# Substitutions in a minibinder against a GCN5-related N-acetyltransferase

Target, a bacterial GCN5-related N-acetyltransferase (possibly a single domain): MNYKIIHELSKNQIDELFELYKNEWWTNTRNKKEIEVMLNNSQVIIGIENKNKQLIGFSRVLTDYVYKAFIFDVIIHKKYRKEKLGKLLMDTILNHPDLNSVKNFELYCLEEMKSFYEKWGFNHNLKNLVFMRKD

Starting minibinder, 68 residues: MTARETILAALESRQGRRILRRQIKLLREYLPGDTDAELKEMVAQMLTVAYKKQKSRRAYLRRIFGIN

The two are predicted to dock like this:
Amino acid sequence: MNYKIIHELSKNQIDELFELYKNEWWTNTRNKKEIEVMLNNSQVIIGIENKNKQLIGFSRVLTDYVYKAFIFDVIIHKKYRKEKLGKLLMDTILNHPDLNSVKNFELYCLEEMKSFYEKWGFNHNLKNLVFMRKD
Amino acid sequence: MTARETILAALESRQGRRILRRQIKLLREYLPGDTDAELKEMVAQMLTVAYKKQKSRRAYLRRIFGIN
């Protein structure tokens, strides 16, 4: 199966991203207008398309290019989850030339996903730090 | 010159060839059926998108490729 890695989304692929978001509990309230704003304000976009140019994998990175890169929205289309495309997204991000000087990569994940991200050296040891959220 | 032509030229620099070698090695693990030319095009497209987003394209070339 031939995949292509893409770094910006066509209008049709923005529609497909909207559908991917509807299938995930943490993104299912997003609308297309806000998704376009989000994409325009994300410094690195990684997409995977199949041979029919359908979007089957996605992630985005917020970064200052120096201190922090926060990886968001690692999503693989349900029909493709057995094909190690999540590993491809992570390797593409962590080896991205624009991010080569970034000191820390950070992400949120579900408890059951910890072992996946640990493959790249992520851990949840924050020492004296805690996560704070305002709603 | 187009952004793509600028990036293709920058990929001929010493740092550009290093980037290309590393990126092709990564991509070949996942895309074993693609030729070197096809993988180079994917890398060029990645950097062209990044370059076009920059507030200062000249500063980007210095940061990524080490060229003025």
């Amino acid at each position: 199966m031939n995949y292509k890695i893409i770094h910006e989304l066509s209008k049709n692929q923005i529609d497909e991203l909207f559908e991917l978001y509807k299938n995930e509990w943490w993104t299912n309230t997003r609308n297309k207008k806000e998704i376009e704003v989000m994409l325009n304000n994300s410094q690195v976009i990684i997409g995977i398309e199949n041979k029919n140019k359908q979007l089957i994998g996605f992630s985005r990175v917020l970064t200052d290019y120096v201190y922090k890169a926060f990886i968001f929205d690692v999503i693989i289309h349900k029909k493709y989850r057995k094909e190690k495309l999540g590993k491809l997204l992570m390797d593409t991000i962590l080896n991205h030339p624009d991010l080569n000087s970034v000191k820390n990569f950070e992400l949120y994940c579900l408890e059951e996903m910890k072992s996946f991200y640990e493959k790249w050296g992520f851990n949840h040891n924050l020492k004296n730090l805690v996560f704070m959220r305002k709603d | 010159m187009t952004a793509r032509e600028t990036i293709l030229a920058a990929l001929e620099s010493r740092q550009g060839r290093r980037i290309l070698r590393r990126q092709i090695k990564l991509l070949r693990e996942y895309l074993p059926g693609d030729t070197d030319a096809e993988l180079k095009e994917m890398v060029a497209q990645m950097l062209t998108v990044a370059y076009k987003k920059q507030k200062s394209r000249r500063a980007y070339l210095r940061r990524i490729f080490g060229i003025n």

The site took in the target's N-terminal stretch from Met1 to Glu8, a helix carrying Lys87, Leu88, Asp91 and Asn95, and the following loop with His96, Pro97 and Asp98. Target Ser42, Gln43 and Tyr65 also belonged to it. The binder faced this surface with helices 2, 3 and 4.

All structures and binding effects here were computed predictions, not measurements. Each step was made on, and compared with, the best design so far, called the incumbent.

## Across the three contacting helices

Step 1, I19Y with I64L, gave far lower predicted affinity than the starting design. Binder Ile19 had rested against target Pro97, while Ile64 only grazed that proline and target Asp98. Tyrosine may have been too bulky there, but the variant could not be placed reliably, and neither substitution could be blamed alone.

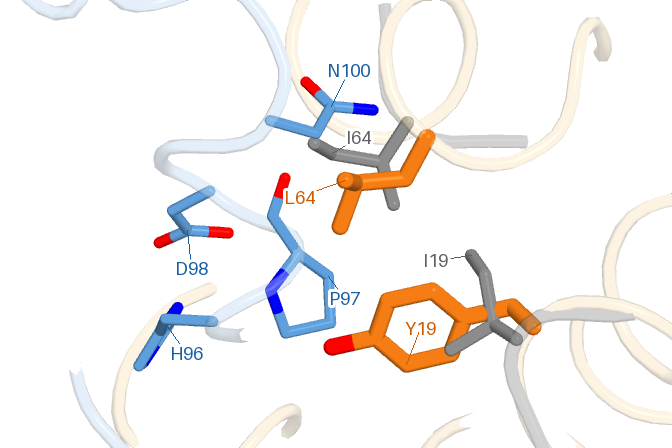
I19Y and I64L laid onto the earlier pose near target Pro97 and Asp98, with old side chains gray, new ones orange and target residues blue. Dashes in these pictures mark polar contacts in a single prediction; the description keeps to bonds found in a majority of the models.

Carrying V49A in step 2, the binder was about unchanged in predicted binding, so Val49 stayed. Alanine on helix 3 still reached target His7 and Glu8. Elsewhere, binder Lys52 gained a salt bridge to target Glu8 and binder Arg63 left target Tyr65, changes that may have offset each other.

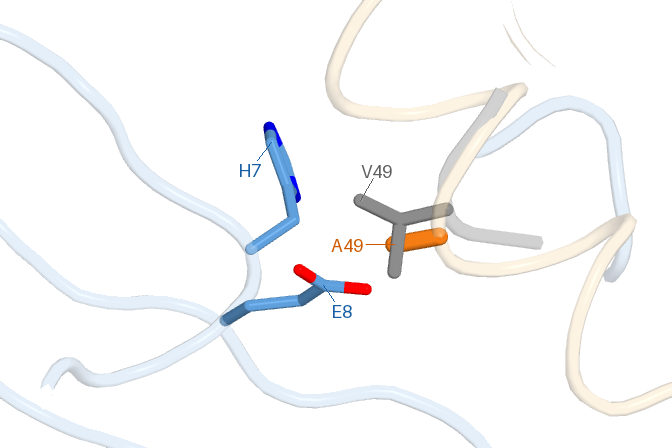
V49A beside target His7 and Glu8.

For Y30W with R63I, step 3, computed binding was much weaker. Binder Tyr30 had hydrogen-bonded to target Lys87 and Asp91, and binder Arg63 to the backbone of target Asp98. Tryptophan lacks the hydroxyl and isoleucine has no polar side-chain group, so either loss could have mattered. No trustworthy pose emerged to settle it.

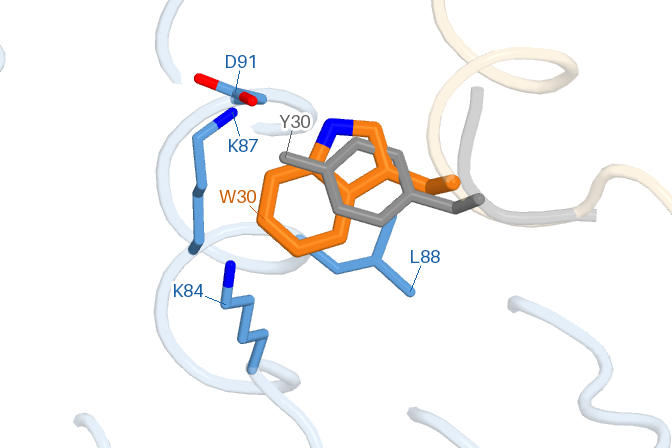
Y30W laid onto the earlier pose, with target Lys87, Leu88 and Asp91.

In step 4, M46H with A50R undermined the modelled interaction. On binder helix 3, Met46 had lain against target His7, His96 and Pro97, and Ala50 had just brushed target Asp98. A rigid polar ring or a long arginine may have fitted poorly, although the variant's placement was too uncertain to tell.

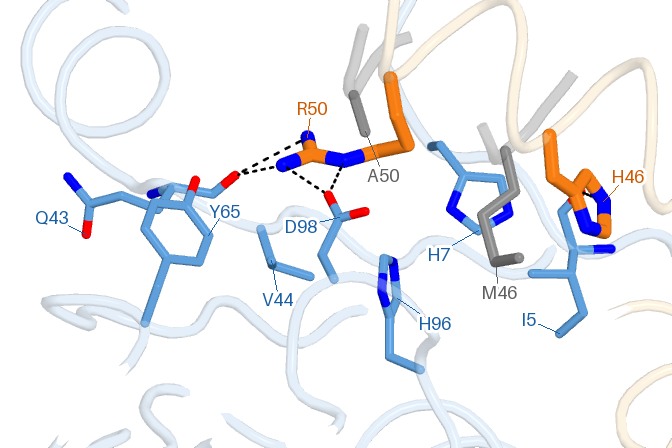
M46H and A50R among target His7, His96 and Asp98.

## The target's N-terminal stretch and Asp98

The step 5 variant, Q45E with Y60F, was expected to bind more tightly and became the incumbent. Binder Glu45 turned a glancing contact with target Lys4 into a salt bridge. Binder Phe60 stayed against target Asp98 without the tyrosine's hydrogen bond, while binder Gln54 gained a hydrogen bond to that aspartate. Binder Arg63 formed a salt bridge with it too, leaving target Tyr65. The gain belonged to the pair and did not show that both substitutions helped.

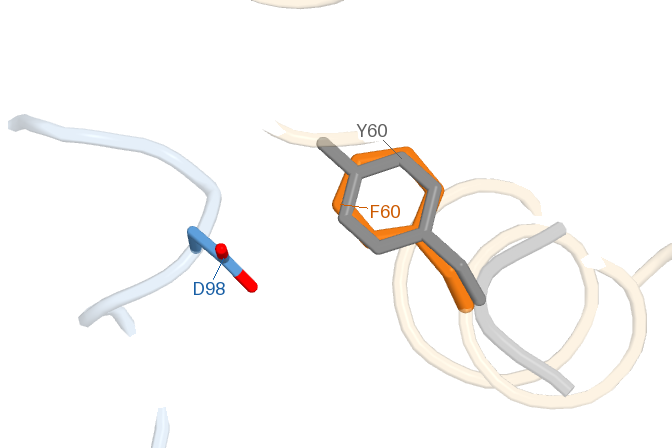
Y60F next to target Asp98.

Step 6, L31F with A50S, brought an improvement in predicted affinity, and both were carried forward. In the binder loop after helix 2, Leu31 had contacted only target Tyr3, whereas Phe31 spread across target Met1, Tyr3 and Ile5. Binder Ser50 added a hydrogen bond to target Asp98. Broader hydrophobic cover and a small donor beside a carboxylate were both plausible benefits. Binder Arg63 also regained target Tyr65, while binder Met42 and Phe60 eased away from target Lys4 and Asp98, respectively.

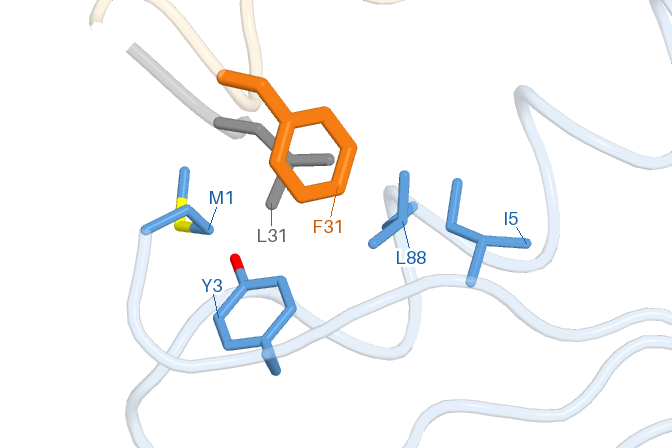
L31F with target Met1, Tyr3, Ile5 and Leu88.

Variant I64E, step 7, had lower predicted affinity than the incumbent. It replaced a marginal hydrophobic contact on binder helix 4 with a negative charge near target Asp98. Binder Arg63 lost its hold on both target Asp98 and Tyr65, suggesting that the extra charge disturbed its neighbor as well as repelling the aspartate.

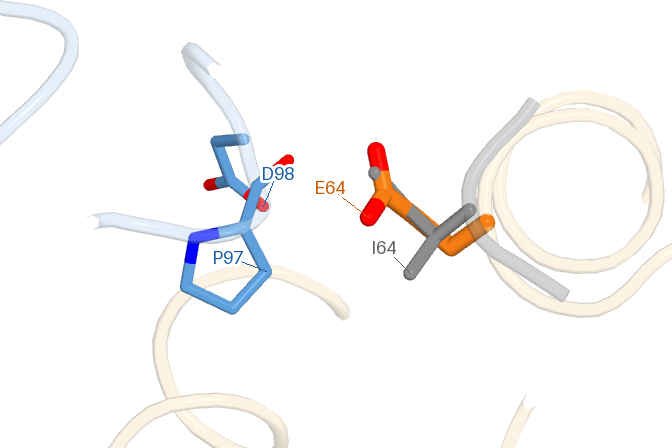
I64E near target Pro97 and Asp98.

## Around target His7, Pro97 and Tyr3

Carrying M46Y in step 8, the binder was severely impaired in predicted binding. Tyrosine kept target His7 and reached target Ile5, but gave up target His96 and Pro97. The flexible methionine apparently bridged the two target segments in a way the large ring could not.

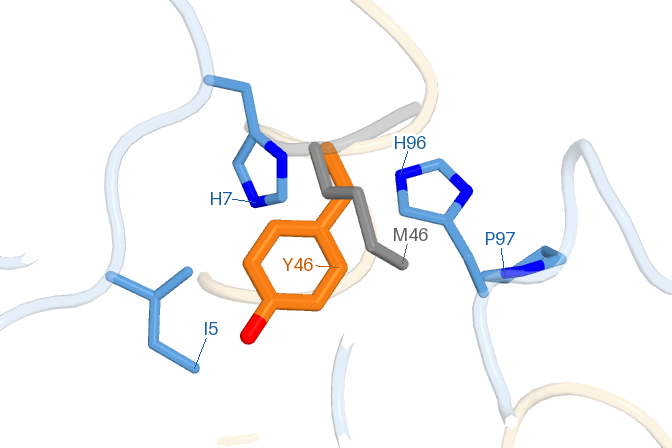
M46Y with target Ile5, His7, His96 and Pro97.

For M46Q, step 9, computed binding was weaker. Glutamine, closer to methionine in shape, retained both target histidines and even hydrogen-bonded to His96, but it lost target Pro97. The new polar bond seemingly did not repay the lost hydrophobic contact.

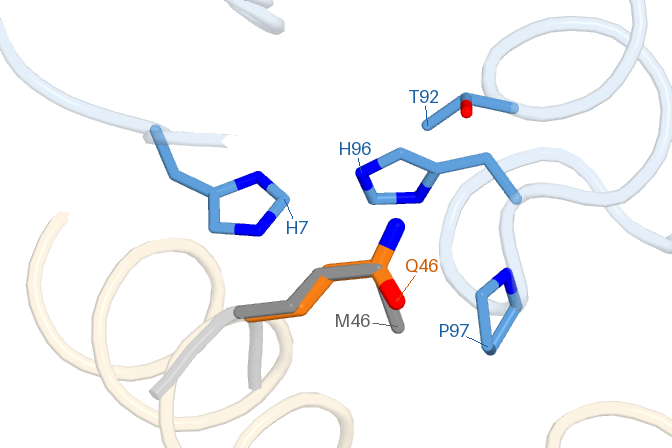
M46Q with target His7, His96 and Pro97.

In step 10, F31N with V49I badly undermined the predicted interaction. Binder Ile49 kept the valine's partners, while Asn31 lost target Ile5 and only skimmed target Met1 and Tyr3. Binder Leu26, Tyr30 and Lys53 also shed contacts. That pointed toward the missing aromatic ring, although V49I was not tested separately.

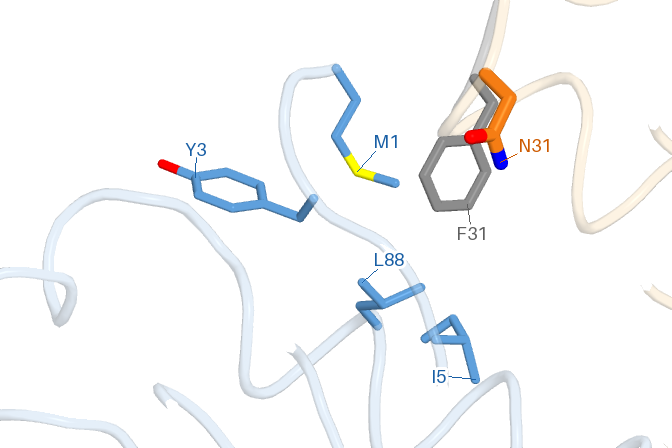
F31N beside target Met1, Tyr3 and Ile5.

## The target helix from Lys87 to Asn95

The step 11 variant, Q23M, was expected to bind about as tightly as the incumbent and was not kept. Binder Gln23 had hydrogen-bonded to the backbone of target Asn95. Methionine leaned on that residue instead and preserved the contact with target Pro97, so the bond appeared replaceable.

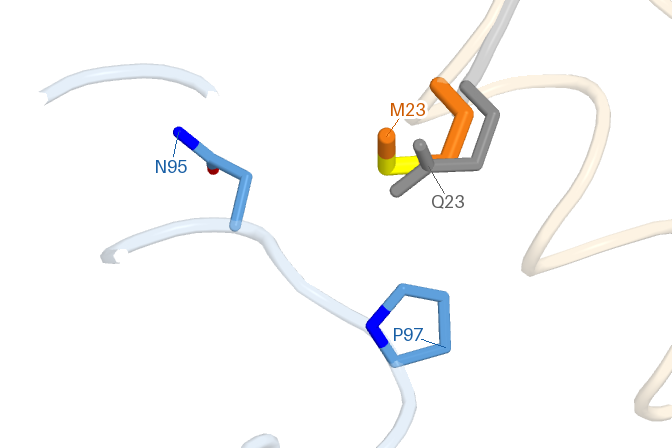
Q23M beside target Asn95 and Pro97.

Step 12, Y30F with R63Y, brought a decline in predicted affinity. Binder Phe30 still lay against target Lys87 and Leu88, but could not hydrogen-bond to target Lys87 or Asp91. Binder Tyr63 exchanged the arginine's contacts with target Tyr65 and Asp98 for a hydrogen bond to target Ser101. Polar contacts were lost at both positions, so the cost could not be assigned to one.

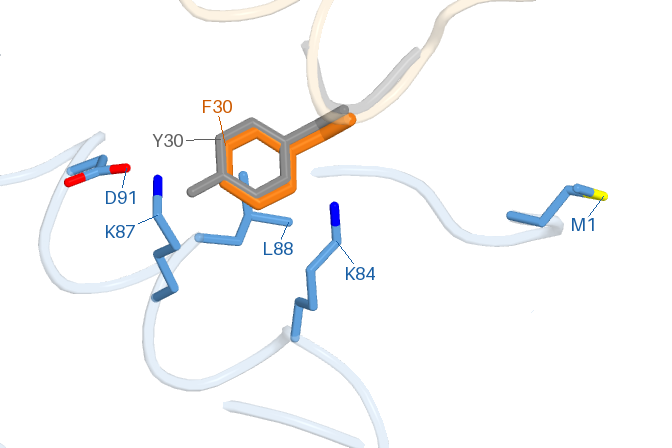
Y30F with target Lys87, Leu88 and Asp91.

Variant Y30N, step 13, had far lower predicted affinity. The short asparagine reached only target Leu88, and binder Leu26 lost target Asp91. Polarity alone seemed insufficient: tyrosine probably suited this spot because its ring covered the helix while delivering a hydroxyl to the charged pair.

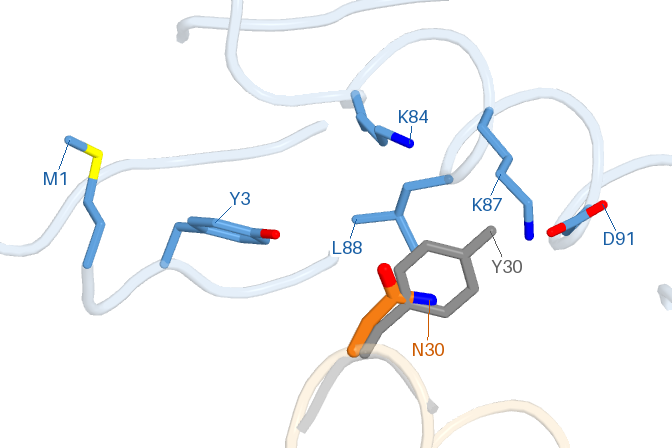
Y30N with target Lys87, Leu88 and Asp91.

## From the target's first strand to the Pro97 loop

Carrying M46H and R63Y in step 14, the binder was greatly impaired in predicted binding. The substitutions removed the methionine spanning target His7, His96 and Pro97 and the arginine holding target Asp98. Without a dependable pose, no new contacts could explain the result.

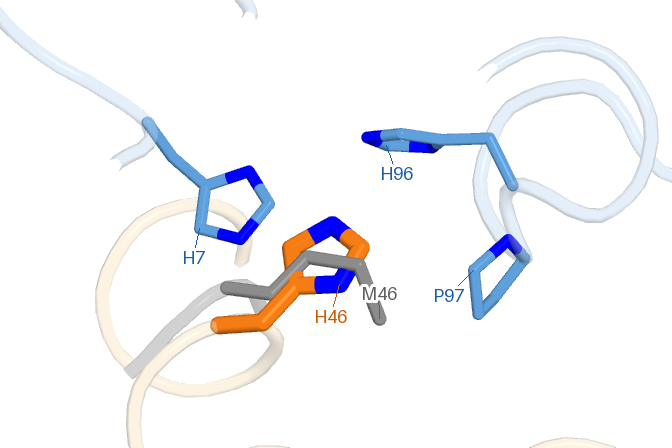
M46H with target His7, His96 and Pro97.

For F31L with M46Q, step 15, computed binding was much weaker. Binder Gln46 behaved as in step 9, while Leu31 lost target Ile5 and scarcely met target Met1 and Tyr3. Since M46Q alone had cost less against the same incumbent, the comparison suggested that Phe31 contributed in its own right.

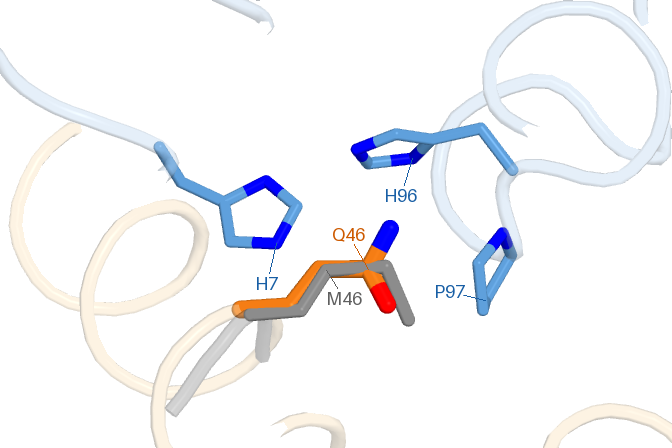
M46Q beside target His7, His96 and Pro97.

In step 16, E45D left the modelled interaction essentially undisturbed, and binder Glu45 was retained. The shorter aspartate lost the salt bridge to target Lys4 and merely brushed target His7. That bridge therefore seemed to add little, a reason not to credit it with the gain in step 5.

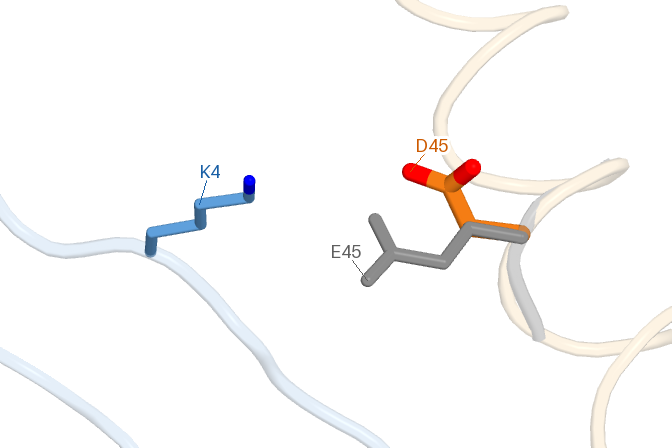
E45D with target Lys4.

The step 17 variant, L47S, was expected to bind far more weakly. Binder Leu47 had covered target Pro97, and serine traded that contact for a hydrogen bond to target Asp98. Binder Phe31, Lys53 and Arg63 lost contacts, though Glu45 and Phe60 gained some. As at position 46, a hydrogen bond looked like a poor exchange for nonpolar contact with the proline.

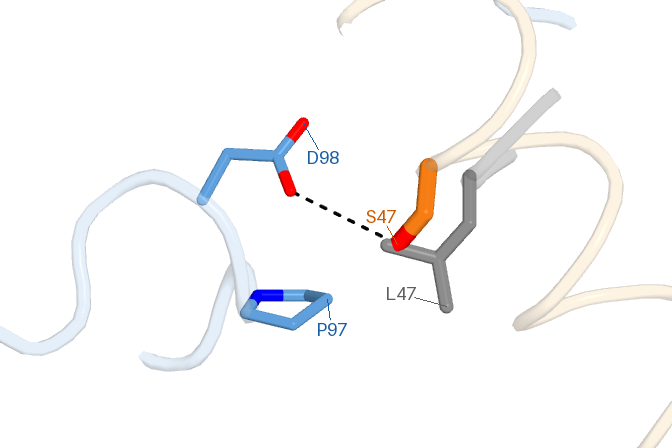
L47S near target Pro97 and Asp98.

Step 18, F31L with F60E, brought a steep decline in predicted affinity. It removed the binder's ring from target Met1, Tyr3 and Ile5 and introduced an acid at a position near target Asp98. Lost packing and charge repulsion were both reasonable suspects, but the binding geometry remained unresolved.

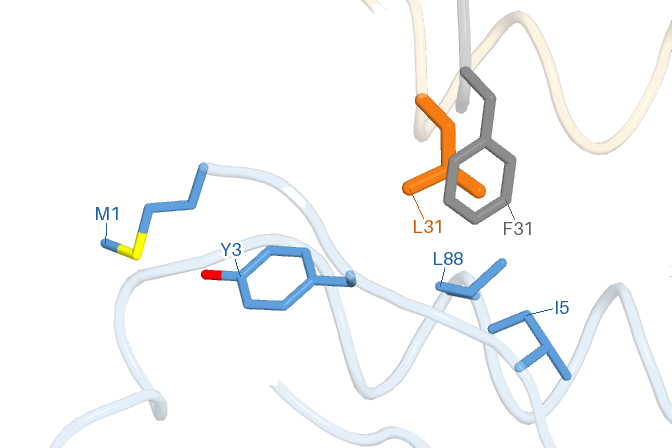
F31L with target Met1, Tyr3 and Ile5.

Variant F60Y, step 19, had far higher predicted affinity and became the incumbent. Binder Phe60 had hardly reached target Asp98, whereas the restored tyrosine sat against it and donated a hydrogen bond. This apparently outweighed the loss of binder Arg63's salt bridge to the same residue. Y60F had been accepted as half of a pair, which showed why such substitutions deserve retesting alone.

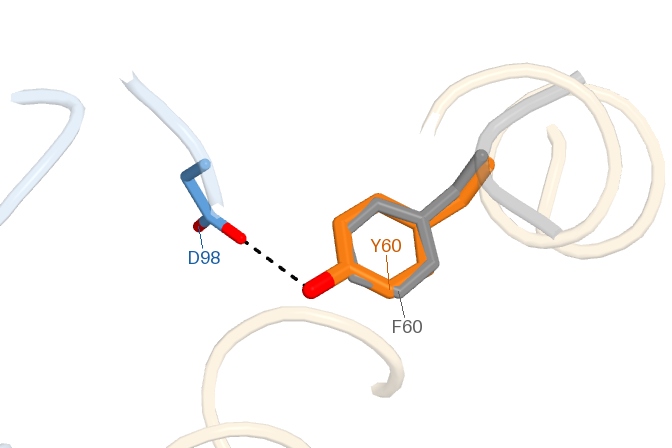
F60Y next to target Asp98.

## The whole interface

The best design came from step 19. It carried Q45E, L31F and A50S and was predicted to bind far better than the start.

Final sequence: MTARETILAALESRQGRRILRRQIKLLREYFPGDTDAELKEMVAEMLTVSYKKQKSRRAYLRRIFGIN

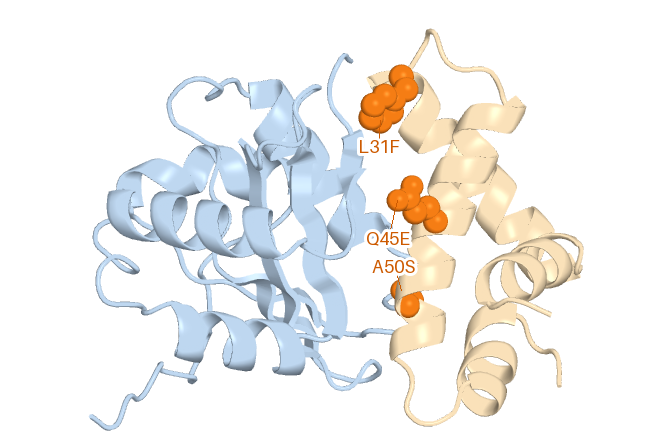
The final complex, with the target pale blue, the binder pale orange and side chains that differ from the start as orange spheres.

The predictions favored hydrophobic cover of target Pro97 by binder Met46 and Leu47, with Ile19 alongside. They also favored binder Phe31 over target Met1 and Ile5, and binder Tyr30 reaching target Lys87 and Asp91. Around target Asp98, the preferred binder residues were hydrogen-bond donors: Tyr60 most clearly, with Ser50 and Arg63 supported only by paired substitutions.

Binder positions 23, 45 and 49 tolerated the single replacements tried against the incumbent. The changes to avoid, by these predictions, were acids near target Asp98, polar or aromatic replacements for binder Met46, and smaller side chains at binder positions 30, 31 and 47, even where the replacement offered a new hydrogen bond.